Q: The target is an NRDE family protein from Flavobacteriaceae: MCTVTYLPLGNSDFILTSSRDVPFSRKKALHPKKYIEDGVELNYPKDGKASGTWIGTSSKNRLICLLNGGFTYHTSRASYKKSRGLIVKDLLKVDDIRKGLDGINLIGVEQFTLTIVDWNNTLTLIEFVWDGKHKYSKEMTQEPHIWSSSTLYDESVKQLRKDWFEEWQQQHDFTTENILNFHNTAGIGDSNIDVMMNRGVGGTVSITSIKKENDKLIVNYTDI

The starting binder is a nanobody, numbered sequentially along its chain: EVQLVESGGGLVQPGGSLRLSCAASDYIGNFAIVGWYRQAPGKGREFVAAITIGGRTDYADSVKGRFTISRDNSKNTVYLQMNSLRAEDTAVYYCAADLFGSRDDAYWGQGTQVTVSS

How does it sit?

A: All structures and binding effects here are model predictions, with no experiment behind them. The binder's CDR3 lies against target residues 21–26 and 201–203 and reaches R84. Its CDR2 and framework residues Y37, R45, F47 and W108 meet the target loop around Y73–A78, while CDR1 touches target R199 and V201.

Q: What does I53V/D98E do? I53 in CDR2 grazes target L152 and R199, and D98 in CDR3 grazes target S76.

A: Predicted affinity falls. V53 only brushes L152. E98 hydrogen-bonds to S76 but sits near the target's negative E110. Binder R103 gains contacts, while D26 and W108 lose theirs. Charge repulsion and lost packing may outweigh the new bonds, so the starting design remains the incumbent.

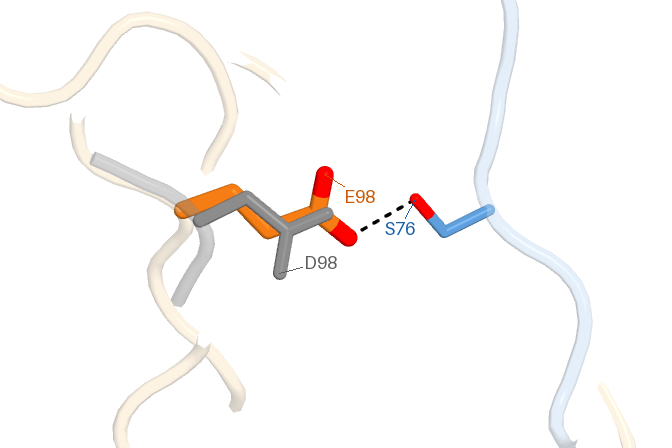
D98E beside target S76, with the old side chain gray, the new one orange and target residues blue. Dashes in these pictures mark polar contacts in a single prediction; the description keeps to bonds found in a majority of the models.

Q: And N30H/D104G? N30 in CDR1 packs against target R199 and hydrogen-bonds to its backbone. The backbone of D104 in CDR3 bonds to target K49.

A: Predicted affinity decreases sharply, and the variant has no reliable placement on the target. Histidine may not reproduce asparagine's bond, or glycine may loosen CDR3.

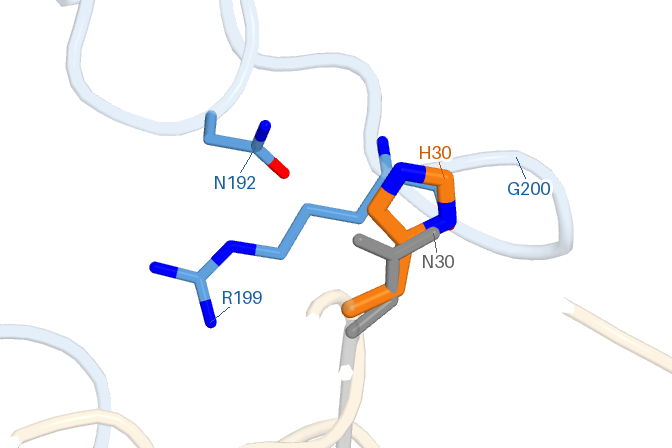
N30H with target N192, R199 and G200.

Q: In D26E/S102F, D26 of CDR1 starts against target V201, and S102 of CDR3 hydrogen-bonds to target R84. What follows?

A: There is a large fall in predicted affinity, with no dependable pose. Phenylalanine cannot replace serine's hydrogen bond and may crowd a polar site, though D26E could also contribute.

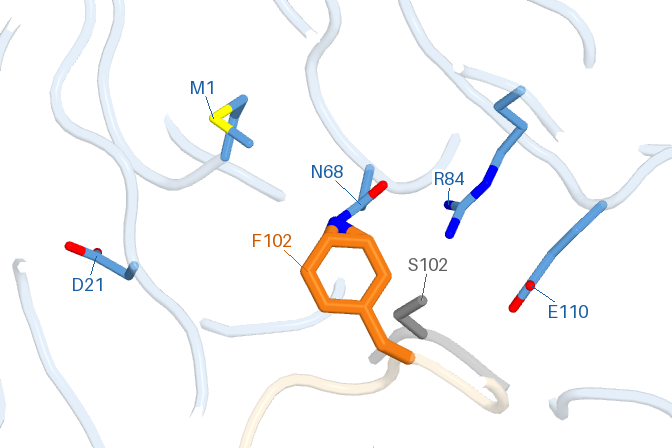
S102F with target D21, N68, R84 and E110.

Q: What about I53L/F100G? I53 makes only glancing contact. F100 in CDR3 packs against target D21, V22, P23, L152, M197, G202 and G203, and its backbone bonds to T151.

A: Predicted affinity falls steeply, and the docking becomes uncertain. Removing such a widely packed ring probably leaves a cavity, making F100G the likelier cause.

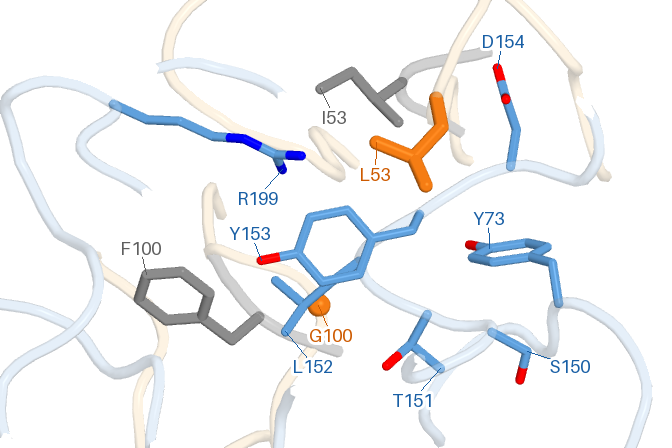
F100G and I53L with target Y73, T151, L152, Y153 and R199.

Q: R103N/D105W changes CDR3 twice. R103 hydrogen-bonds to the backbone of target R77, rests on A78 and Y80, and bonds to E110 through its own backbone. D105 packs against target P23 and R26, forming a salt bridge with R26. How does it fare?

A: Predicted affinity decreases greatly, leaving no trustworthy pose. Asparagine lacks arginine's reach, and tryptophan cannot form the salt bridge. Either loss could be responsible.

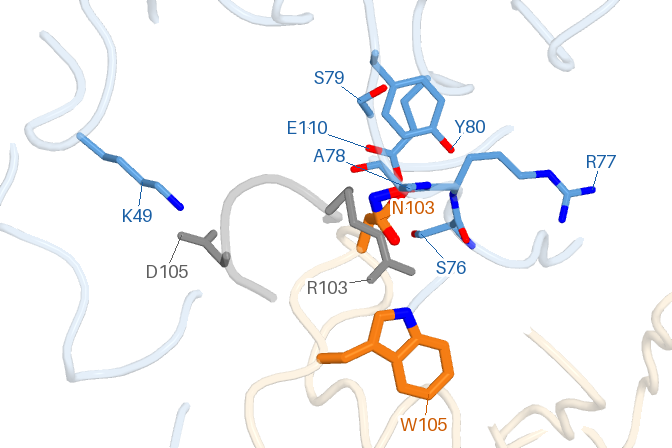
R103N and D105W with target K49, R77, A78, Y80 and E110.

Q: And L99F/F100M? L99 in CDR3 lies against target P23, V201 and G202, beside the patch that F100 covers.

A: This variant's predicted affinity falls a long way, and its position is unresolved. Both residues remain hydrophobic, so shape probably matters too: a ring may crowd position 99, and flexible methionine may fill less of the space at 100.

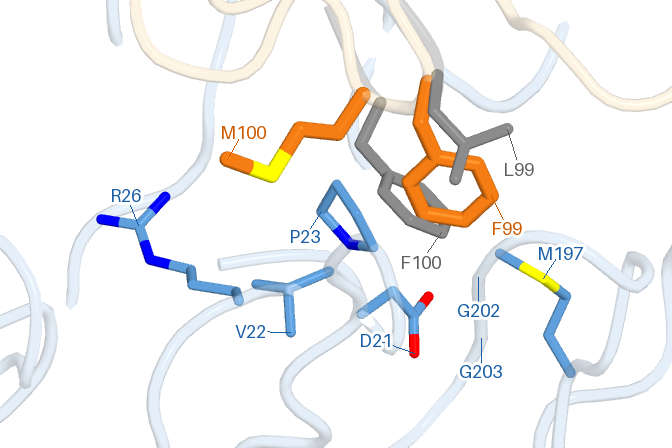
F100M and L99F with target D21, V22, P23, M197 and G202.

Q: What happens with D26N/L99S, where both original residues touch target V201?

A: Predicted affinity again decreases sharply, without a credible pose. Small, polar serine would give up leucine's nonpolar packing. However, both variants at position 26 also alter CDR3, so its own role stays unclear.

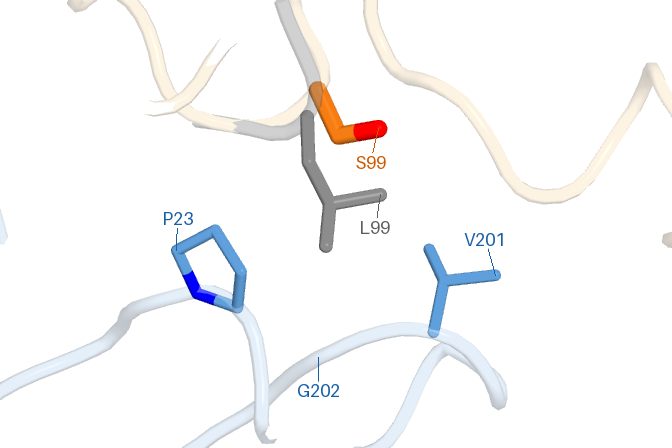
L99S with target P23, V201 and G202.

Q: R56S/R103D replaces two arginines: R56 in CDR2, which rests on target Y73, and R103, which meets target R77, A78 and Y80. What is the result?

A: The fall in predicted affinity is large, and no binding mode is well supported. Serine is probably too short to cover Y73, while aspartate shortens position 103 and could put negative charge near target E110.

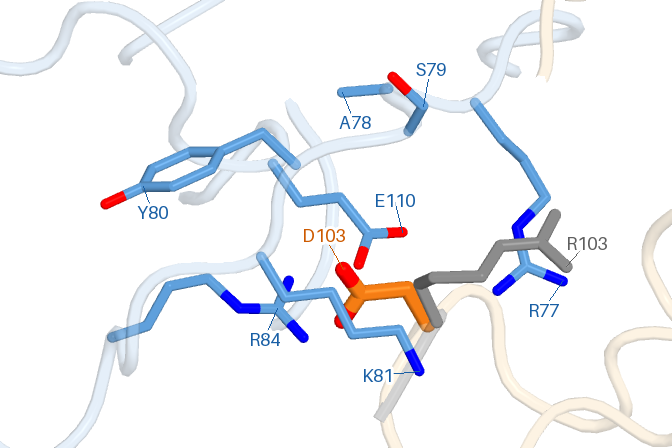
R103D with target R77, A78, Y80 and E110.

Q: How about R103L/D104E? R103 lies along that same target loop, and D104 holds target K49 through its backbone.

A: Predicted affinity falls heavily, with no convincing placement. Leucine offers packing but no side-chain hydrogen bond. Asparagine, aspartate and leucine all fare badly at 103, suggesting a need for arginine's length and polar tip, although each comes with another mutation.

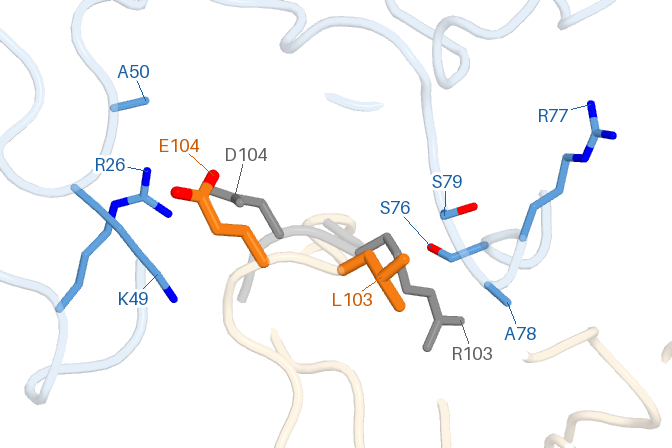
R103L and D104E with target R26, K49, R77 and A78.

Q: What does I33Y/S102D do? I33 in CDR1 just brushes target H74, and S102 hydrogen-bonds to target R84.

A: Predicted affinity rises, and this variant becomes the incumbent. Y33 packs against target T75 and S76 and hydrogen-bonds to the S76 backbone. D102 forms salt bridges with target R26 and R84, and binder G101 gains a backbone bond to R84.

A small acid plausibly suits these arginines better than serine or phenylalanine, even with target E110 nearby. Tyrosine also reaches surface that isoleucine misses, so both mutations may help.

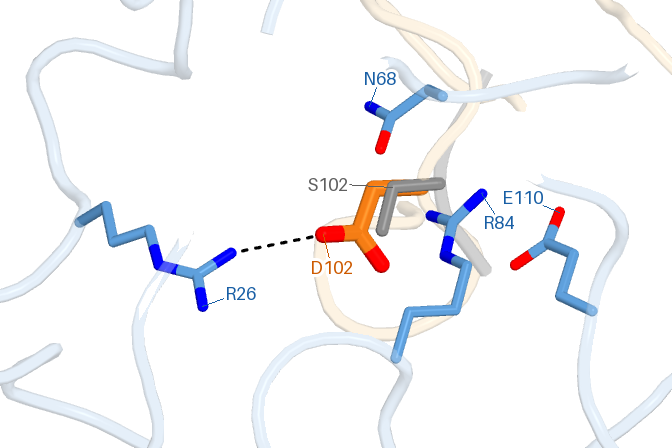
S102D with target R26, N68, R84 and E110.

Q: On that background, what about T52V/Y107I? T52 in CDR2 packs against target Y73. Y107 in CDR3 lightly touches target P23, S25 and V201.

A: Predicted affinity increases again, so the incumbent now carries both pairs. V52 still meets Y73, while I107 makes no lasting contact. Binder F31 gains packing on target R199, I53 on Y153 and F100 on V201. Binder V2 loses packing on V201, N30 on R199 and F100 on G203.

Replacing threonine's hydroxyl with a methyl may suit the Y73 ring, or the smaller residue at 107 may let the loops resettle. The contacts do not decide between these.

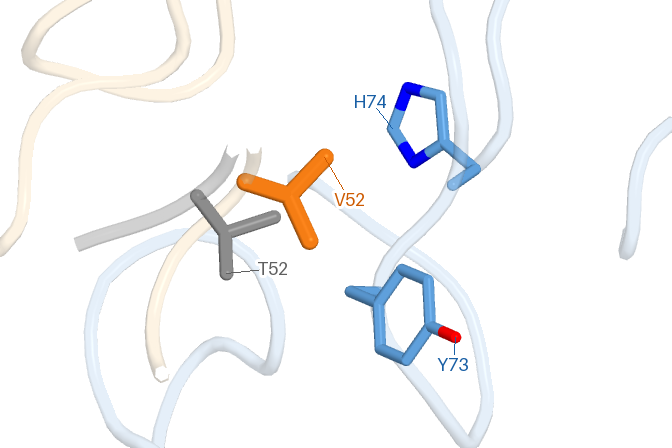
T52V with target Y73 and H74.

Q: And F31Y/Y33M in CDR1? F31 packs against target N192 and R199, while Y33 lies on target T75 and S76 and bonds to the S76 backbone.

A: A decrease in predicted affinity leaves the incumbent in place. Y31 keeps the same partners. M33 packs against target Y73 instead, and binder R56 loses its contact there. Giving up tyrosine's packing and hydrogen bond at 33 is the likelier cost.

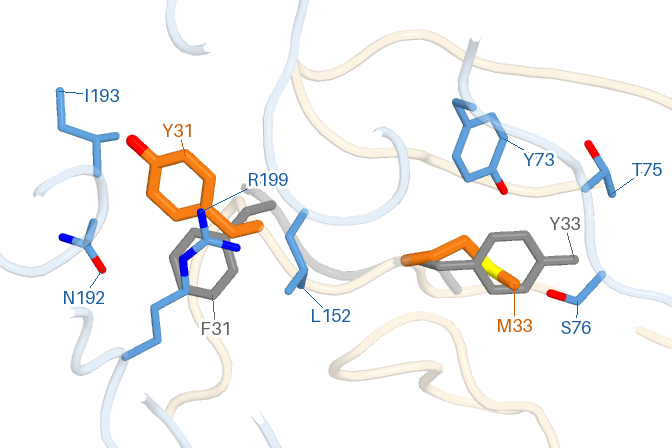
F31Y and Y33M with target Y73, T75, S76, N192 and R199.

Q: In CDR3, D98 sits near the like-charged target E110, and the backbone of G101 bonds to target N68 and R84. What comes of D98R/G101Y?

A: Predicted affinity falls sharply, and the pose becomes unreliable. Arginine might be expected to complement E110, but tyrosine may not fit where glycine brings the backbone close to the target. D98 could also help shape the loop, since neither variant replacing it improves.

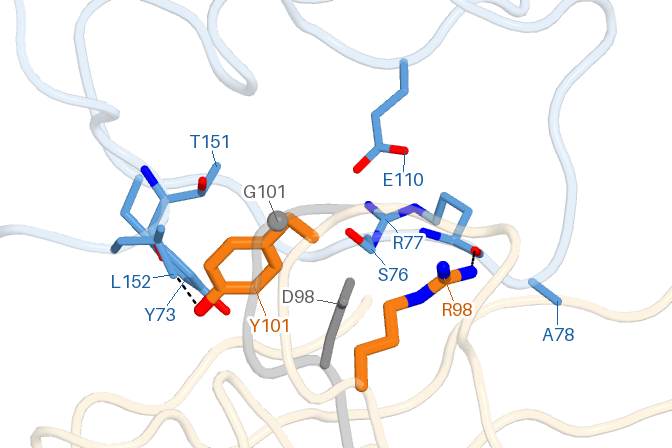
G101Y and D98R with target Y73, S76, E110, T151 and L152.

Q: What about A50L/D105Y? A50 in CDR2 grazes target T75. D105 packs against target P23 and R26 and now forms salt bridges with both R26 and K49.

A: Predicted affinity decreases by a wide margin, with no settled pose. Like tryptophan, tyrosine removes the negative charge facing these basic residues. Leucine may also be too bulky beside T75.

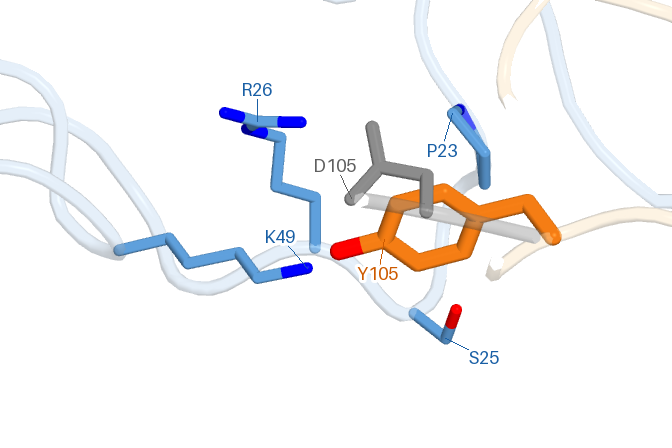
D105Y with target P23, S25, R26 and K49.

Q: And D58R/L99I? D58 in CDR2 rests against target T75, and L99 against target V201.

A: A steep fall in predicted affinity comes with an uncertain placement. Arginine adds bulk and reverses the charge at 58, while isoleucine branches closer to the backbone than leucine. Poor results with phenylalanine, serine and isoleucine hint that position 99 is selective about shape, but none is changed alone.

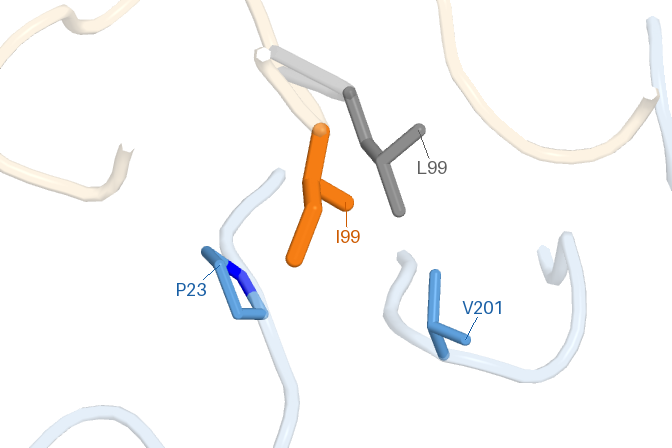
L99I with target P23 and V201.

Q: How does F31G/R56G fare? F31 covers target N192 and R199, and R56 leans on target Y73.

A: Predicted affinity decreases greatly. G31 only skims target T151, and G56 hardly reaches Y73. Binder D58 trades packing on target T75 for a hydrogen bond, which seems too little to replace the surface of two large side chains.

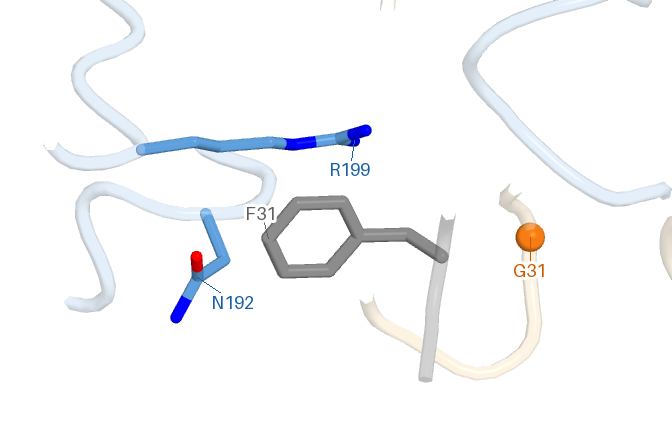
F31G with target N192 and R199.

Q: Which design is best overall?

A: The incumbent, I33Y/T52V/S102D/Y107I, has a much higher predicted affinity than the start, with moderate confidence in its modelled interface. Its sequence is: EVQLVESGGGLVQPGGSLRLSCAASDYIGNFAYVGWYRQAPGKGREFVAAIVIGGRTDYADSVKGRFTISRDNSKNTVYLQMNSLRAEDTAVYYCAADLFGDRDDAIWGQGTQVTVSS

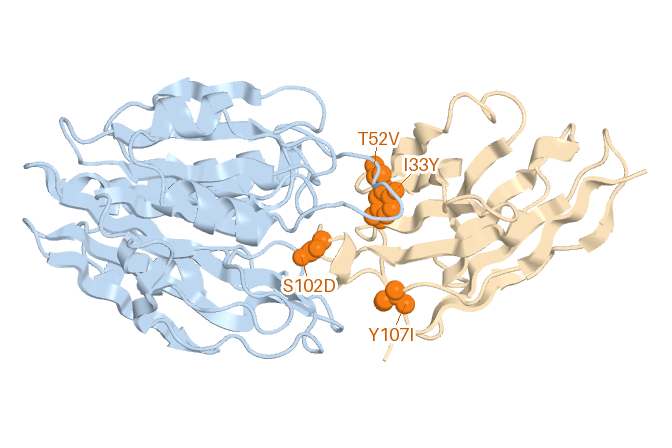
The final complex, with the target pale blue, the binder pale orange and side chains that differ from the start as orange spheres.

Q: What does this target want from a binder?

A: The mutations come in pairs, so individual preferences are inferences. The predictions favor a CDR3 with leucine at 99 against target V201, phenylalanine at 100 across target P23, L152 and M197, and glycine at 101. They favor aspartates at 102 and 105 to meet the target's positive R26, K49 and R84, with arginine at 103 along target A78 and Y80.

Elsewhere, they favor tyrosine at 33 against target T75 and S76, a ring at 31 against target N192 and R199, and valine at 52 and arginine at 56 on target Y73. Binder Y37, R45, F47 and W108 add framework contacts whose alternatives are unexplored.

The changes to avoid are aromatic bulk at 101, 102 or 105, reshaping 99 or 100, shortening 103, and stripping the side chains from 31 and 56.